Redesigning a nanobody against an Oscillospiraceae carrier domain-containing protein

The starting design is a nanobody (VHH) that sits on a carrier domain-containing protein from Oscillospiraceae, covering its N-terminal stretch, the helix that follows, and the end of another helix. Every structure and binding outcome here is computed, and nothing has been measured.

Target sequence, possibly one domain of the protein: MIFKINYEKVIINTLKEIASDKNINKDTIILKDIYIDSMGWLQFLIKLEKKLKCTFEPDFLAKGKYETVEDLINGIKNYVNSK

Starting nanobody: QVQLVESGGGLVQAGGSLRLSCAASGSDLYIESIGWYRQAPGKQRELVAVIDIYGDTTYADSVEGRSTISSDNAKNTVYLQLSSLKPEDTAVYYCNAKASGPGPSNILYDYWGQGTQVTVSS

This is the structural model for those sequences.
Amino acid sequence: MIFKINYEKVIINTLKEIASDKNINKDTIILKDIYIDSMGWLQFLIKLEKKLKCTFEPDFLAKGKYETVEDLINGIKNYVNSK
Amino acid sequence: QVQLVESGGGLVQAGGSLRLSCAASGSDLYIESIGWYRQAPGKQRELVAVIDIYGDTTYADSVEGRSTISSDNAKNTVYLQLSSLKPEDTAVYYCNAKASGPGPSNILYDYWGQGTQVTVSS
Repeated sequence: MIFKINYEKVIINTLKEIASDKNINKDTIILKDIYIDSMGWLQFLIKLEKKLKCTFEPDFLAKGKYETVEDLINGIKNYVNSK
Repeated sequence: QVQLVESGGGLVQAGGSLRLSCAASGSDLYIESIGWYRQAPGKQRELVAVIDIYGDTTYADSVEGRSTISSDNAKNTVYLQLSSLKPEDTAVYYCNAKASGPGPSNILYDYWGQGTQVTVSS
């Protein structure tokens, strides 16, 4: 494919937009170091749907076991590629 | 690195049509957009059309309505269809890719092909 999505860039930038935190990286621990409430996580998914031109099931985040940002990146990448 | 190979240029009569191809290859980079630029003798290089990874397109005013940019993922190729060609369209046409490296950096790198000559005779 001539176009390849940079999931790390897209997801980290989207997290930074919601959390207003420029220190987020792939090693960041989600539940410990990222301060996003339930509305913020919904906004995160909505922004990702627009950026990736895809849809997520409403419970996508709840079903995943994402400790680090890297885990979340890989989970989203695998989900998008499985469709 | 990204490698771009243009083809499909040549001599064409005014009012005619031509399809330019840009075959893309490479590794370790993320191509976010591929576009076509052109440069006529004595003029600055100018945008013709660009398509991004989501299929969104932008056209220069000078070719709007007479050009279509599209992509074929199976062939790793971006096409520029030019129609209703005018002598003013005579130029070297260059393929450009804007790509990012691994990681979250917003820095984009430009990669250019060798160019293909389009000559429109009256």

Numbering is sequential along each chain, not an antibody scheme, and residues belong to the binder unless marked as the target's. In CDR1, Y30 lies along target K4, I5 and N6, I31 and I34 rest on target F3, and E32 forms a salt bridge with target K9. In CDR2, I53 meets target F3 and I5, Y54 leans on target K51, L52 and K53, and D56 pairs with target K53. CDR3 hydrogen-bonds to target N6 and N13 and sets P104 against the first helix. Framework residues A24 and N76 reach the target's N-terminal tip.

Each trial modifies the incumbent, meaning the best design so far, and is judged against it.

1. With P104H, predicted target binding is essentially preserved. The CDR3 proline rests against target E8 and I12. Histidine keeps those neighbors, hydrogen-bonds to target E8 and also reaches target K9 and N25. The wider footprint brings no clear gain, perhaps because burying a polar ring has its own cost. The starting design remains the incumbent.

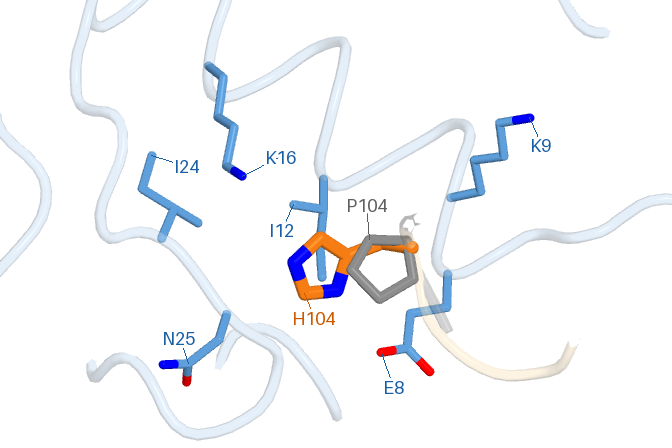
P104H beside target E8, K9, I12 and N25, with the old side chain in gray, the new one in orange and target residues in blue. The close-ups each come from a single predicted structure, whose polar contacts are dashed; the text counts only contacts that most of the models share.

2. Once I31D/D56Q is introduced, the binder is predicted to hold the target far more loosely. The variant cannot be placed reliably, so its contacts are unknown. It puts a charge where I31 meets the ring of target F3 and removes the charge that pairs with target K53. Either could hurt, and neither is kept.

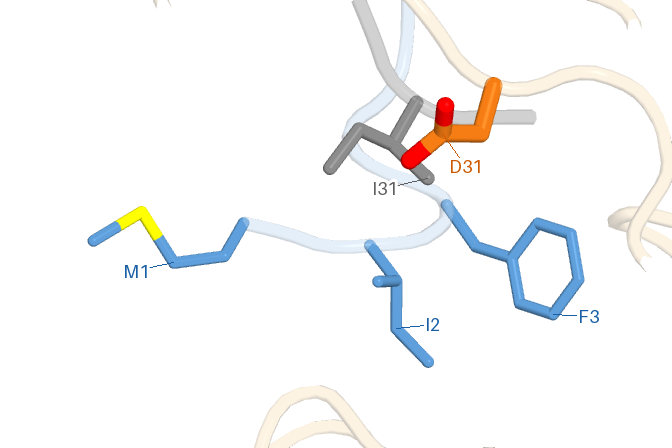
I31D with target M1, I2 and F3.

3. I31V/P104N is expected to make the nanobody bind worse. Again there is no dependable pose. Valine offers target F3 less hydrocarbon, while asparagine replaces the rigid ring against target E8 and I12 with a more flexible, polar residue. The effects cannot be separated, and the incumbent stands.

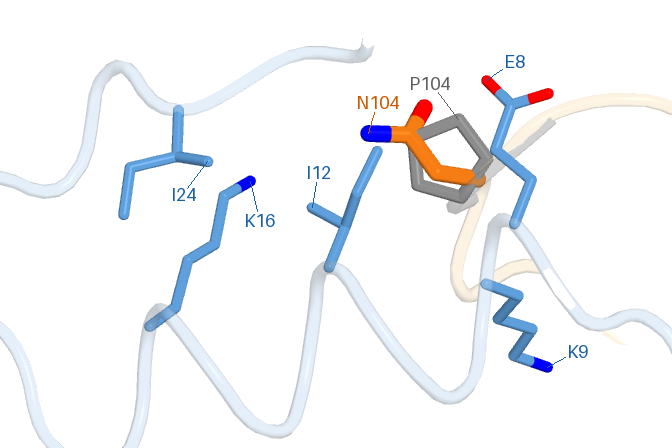
P104N near target E8, K9 and I12.

4. Y54E/G103D is computed to reduce affinity. Y54 spreads its ring over target K51, L52 and K53, and the G103 backbone hydrogen-bonds to target N6. The new placement is uncertain, but losing an aromatic face or a glycine's backbone freedom could each be costly. Both replacements are dropped.

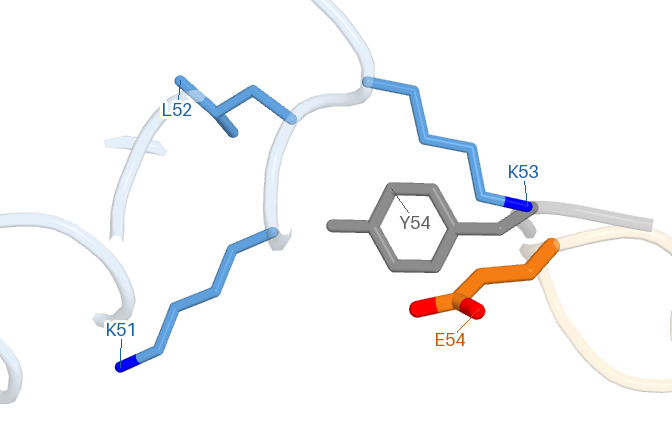
Y54E beside target K51, L52 and K53.

5. In the Y54F/N106E mutant, predicted binding is enhanced. Phenylalanine gives up tyrosine's hydrogen bond to the target K51 backbone and settles against target I5, L52 and K53. E106 retains the hydrogen bond to target N13 and also lies against that residue, which gains a hydrogen bond from the P104 backbone. A less polar ring may suit the hydrophobic patch, and glutamate's length may help seat CDR3, though neither is tested alone. This becomes the incumbent.

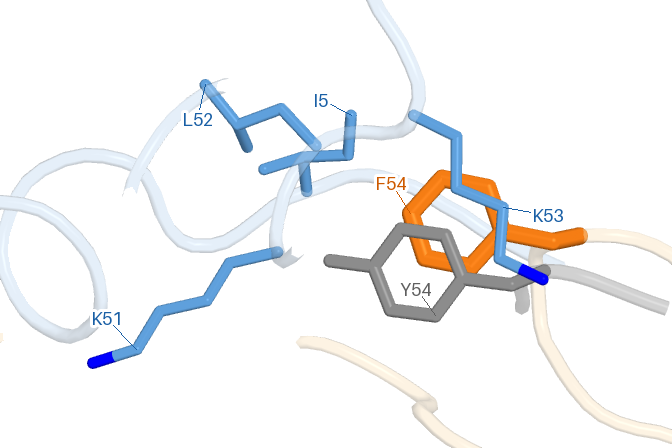
Y54F among target I5, K51, L52 and K53.

6. With P104D/E106D in place, the modelled grip on the target loosens. D104 still touches target I12 and gains a salt bridge to target K16, but loses the contact with target E8 and the backbone bond to target N13. D106 hydrogen-bonds to target N13 without resting against it. The new charge pair apparently cannot repay the lost fit, so the incumbent stays.

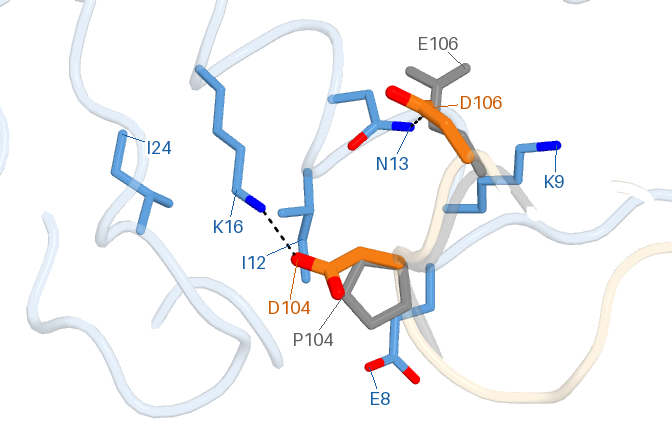
P104D/E106D facing target E8, I12, N13 and K16.

7. F54Y/L108E is predicted to make the nanobody bind far worse. Tyrosine recovers its bond to the target K51 backbone but leaves target I5. L108 only grazes target K9, and glutamate there finds no lasting partner. Target N13 also loses the P104 backbone bond and the E106 packing. Since the starting design accommodates tyrosine, L108E may contribute by unsettling CDR3. Neither is retained.

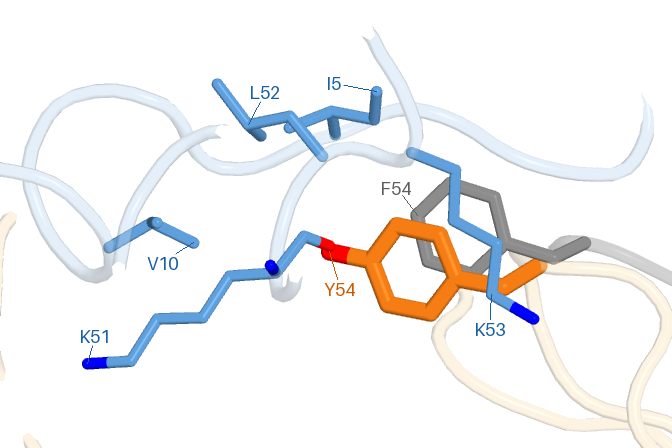
F54Y with target I5, K51, L52 and K53.

8. The prediction for D52N/E106D is reduced affinity. Position 52 in CDR2 only brushes target F3, before and after. The shorter D106 again keeps its hydrogen bond to target N13 but loses the packing. Together with trial 6, this suggests that reach matters at 106, although D52N could share the cost. The incumbent is unchanged.

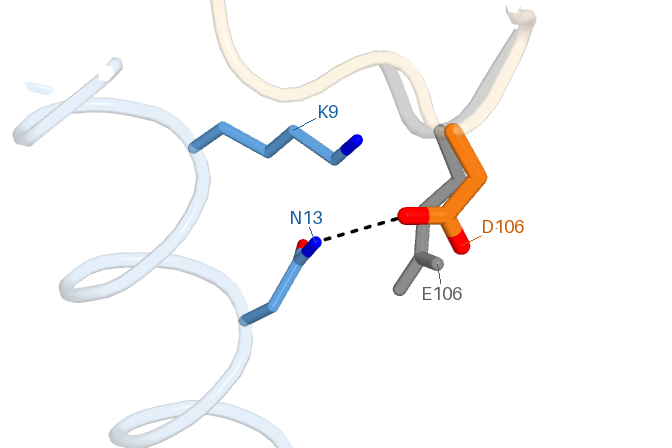
E106D next to target K9 and N13.

9. For I31F, computed binding is roughly preserved. The larger side chain adds target I2 to the existing contact with target F3, while framework N73 picks up target M1 and F3. There seems to be room for a bigger hydrophobe, but without clear benefit, so I31 stays.

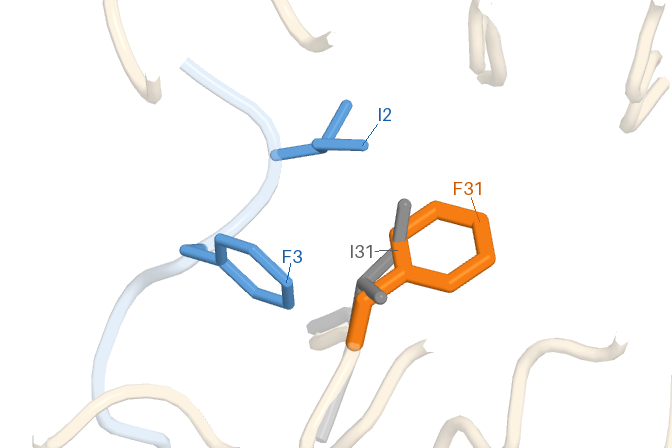
I31F against target I2 and F3.

10. Once I53L is made, the binder is expected to hold the target more tightly. Isoleucine at this CDR2 position touches target F3, K4 and I5, whereas leucine touches only target F3, and N73 gains contact with target M1. The contacts do not readily explain the improvement; branching farther from the backbone may simply fit better. L53 joins the incumbent.

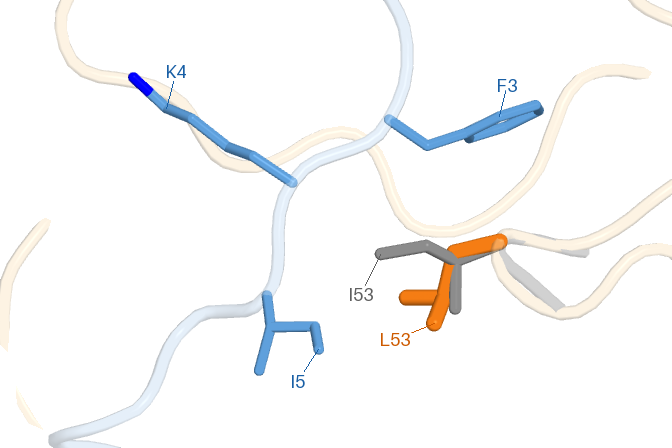
I53L beside target F3, K4 and I5.

11. I34V is predicted to make little difference to binding. In the incumbent, I34 reaches target I2 and F3, and the shorter valine keeps only the latter. The contact with target I2 therefore looks dispensable here, but with nothing gained, I34 is retained.

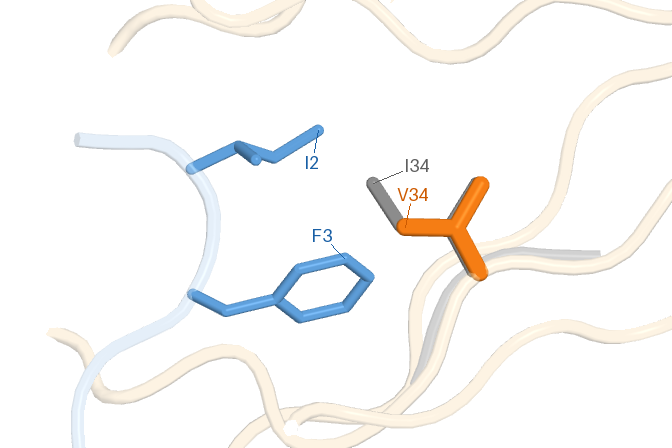
I34V with target I2 and F3.

12. L29G/G101Q is computed to enhance affinity. Position 29 in CDR1 skims target K4 either way, and position 101 in CDR3 keeps its backbone hydrogen bond to target N6. These unchanged contacts leave the gain unexplained, though adding or removing a glycine can alter a loop's preferred shape. Both replacements enter the incumbent.

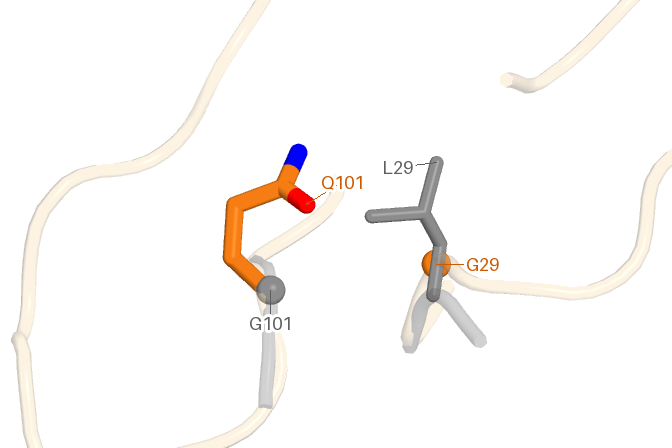
L29G/G101Q, with no target residue near enough to be drawn.

13. In the E32D/L108S mutant, predicted binding is greatly diminished. Aspartate keeps the charge but is a methylene shorter, and the salt bridge to target K9 disappears. S108 has no stable target contact. The backbone bond between I31 and target K4 also goes, and E106 trades packing for a hydrogen bond at target N13. The lost salt bridge is a plausible cause, but L108S may matter too. The pair is discarded.

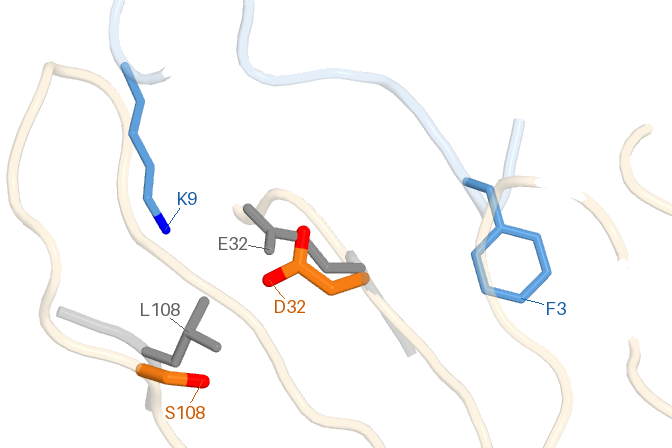
E32D/L108S with target F3 and K9.

14. With I31A/F54W in place, the binder is modelled as binding more loosely. A31 touches target I2 and F3, but its backbone hydrogen bond moves from target K4 to target I2. Tryptophan adds target I5 to the contacts with target L52 and K53. A small residue at 31 or a bulky ring at 54 may shift the seating unfavorably, despite added packing elsewhere on target I2 and F3. The incumbent holds.

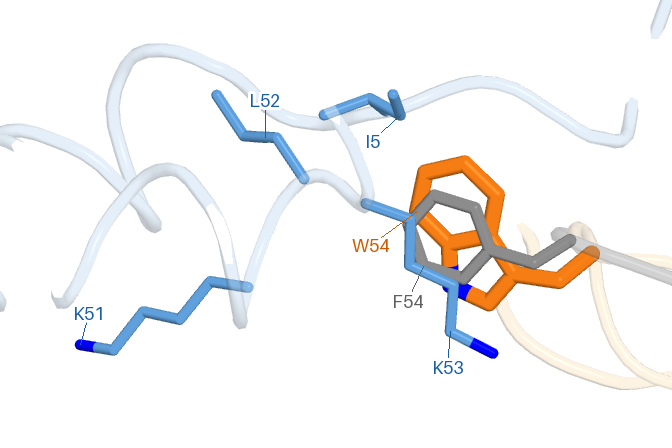
F54W beside target I5, K51, L52 and K53.

15. L53R/L108T is expected to make the nanobody bind much worse. L53 now lies against target F3 and I5; arginine loses the latter, and the I31 backbone bond to target K4 breaks. T108, like leucine, scarcely meets target K9. A positive charge probably suits this hydrophobic, lysine-flanked spot poorly, though its effect is not isolated. Neither replacement is kept.

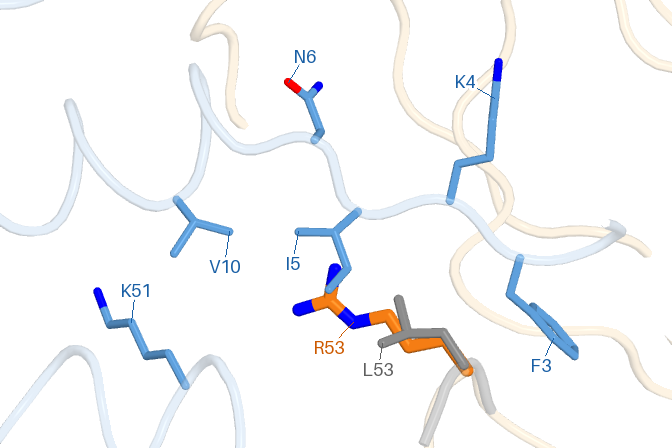
L53R among target F3, K4, I5 and K51.

16. Y30V is computed to reduce affinity sharply. Tyrosine stretches along target K4, I5 and N6, and with valine no reliable bound arrangement emerges. As the only replacement, it accounts for the loss, presumably because a short, branched side chain cannot cover that stretch. Y30 stays.

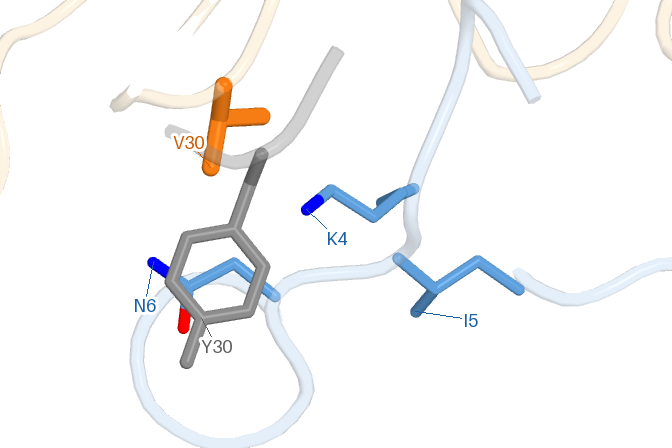
Y30V along target K4, I5 and N6.

17. With P104D/E106D, now made on the updated incumbent, predicted binding is greatly diminished. D104 loses proline's contacts with target E8, I12 and N13, this time without gaining a salt bridge, and D106 only grazes target N13 and K16. The Q101 and G103 backbone bonds to target N6 vanish too, suggesting that much of CDR3 loses its seat. The pair is again dropped.

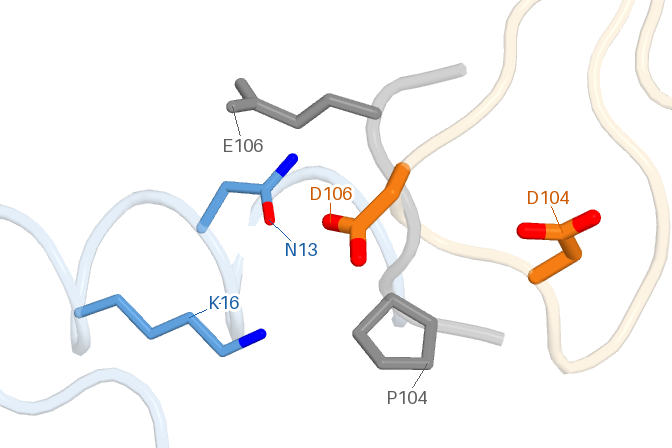
P104D/E106D near target N13 and K16, with the old binder laid onto the new pose.

18. Once S100V/L108I is introduced, the predicted hold on the target is far looser. Valine lacks the hydroxyl with which S100 can hydrogen-bond to target N6, while L108 has only a marginal contact with target K9. Both new residues are beta-branched and might distort CDR3, but the pose is too uncertain to tell. The incumbent remains.

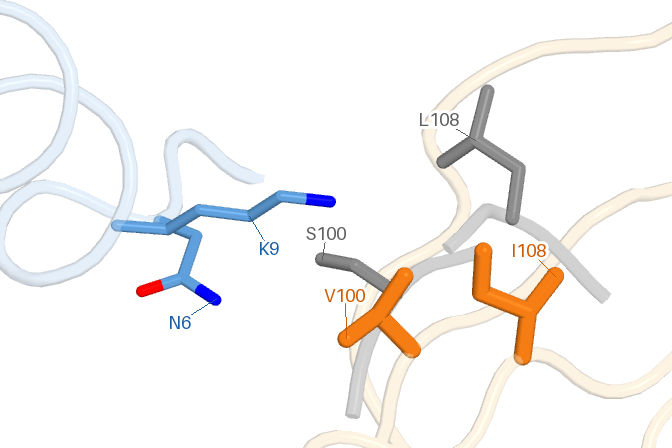
S100V/L108I with target N6 and K9.

19. F54P/S105G is predicted to make the nanobody bind far worse. Proline keeps target K53 but loses target L52, while position 105 just skims target K9 either way. The I31 backbone bond to target K4 is lost, as are the P104 bond and E106 packing at target N13. Removing the aromatic ring and changing both loops' flexibility could explain such widespread losses. Neither is carried forward.

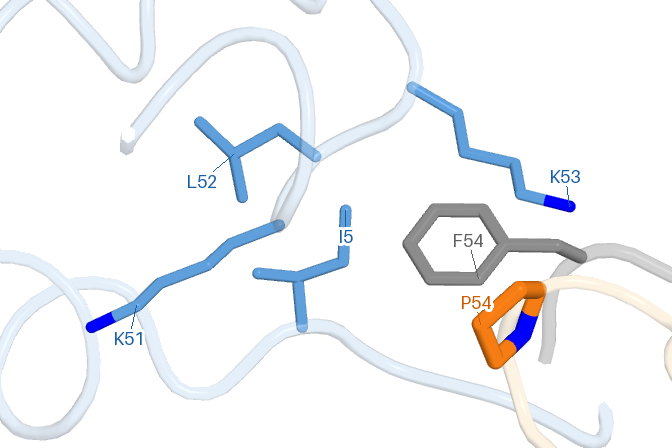
F54P beside target I5, K51, L52 and K53.

The best design is the incumbent from trial 12, L29G/I53L/Y54F/G101Q/N106E. It is predicted to bind far better than the starting design, with moderate confidence in the modelled interface.

Final sequence: QVQLVESGGGLVQAGGSLRLSCAASGSDGYIESIGWYRQAPGKQRELVAVIDLFGDTTYADSVEGRSTISSDNAKNTVYLQLSSLKPEDTAVYYCNAKASQPGPSEILYDYWGQGTQVTVSS

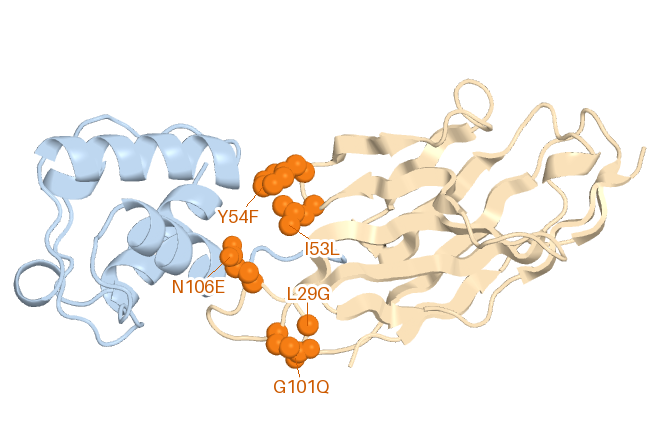
The final complex, with the target in pale blue, the binder in pale orange and side chains that differ from the start as orange spheres.

The predictions favor hydrophobic cover for the target's N-terminal stretch. That means tyrosine at 30 along target K4, I5 and N6, and nonpolar side chains at 31, 34 and 53 around target F3, with the backbone of 31 bonded to target K4. Phenylalanine at 31 and valine at 34 are tolerated, and leucine is the best residue tried at 53. Against target L52 and K53, the favored designs carry phenylalanine at 54.

Around this patch, the predictions favor acids that reach target lysines, with E32 meeting target K9 and D56 meeting target K53. They also favor a CDR3 that holds target N6 through S100 and the backbone at 101 and 103, while P104 and E106 lie along the helix at target N13. G29 and Q101 help as a pair, for reasons the contacts do not show.

The clearest thing to avoid is trading the ring at 30 for valine. Paired replacements give less direct warnings against charge at 31, 53 or 54, smaller residues at 31, shorter acids at 32 or 106, and aspartate at 104. L108 also deserves caution: it hardly meets the target, yet every pair that replaces it is predicted to bind far worse.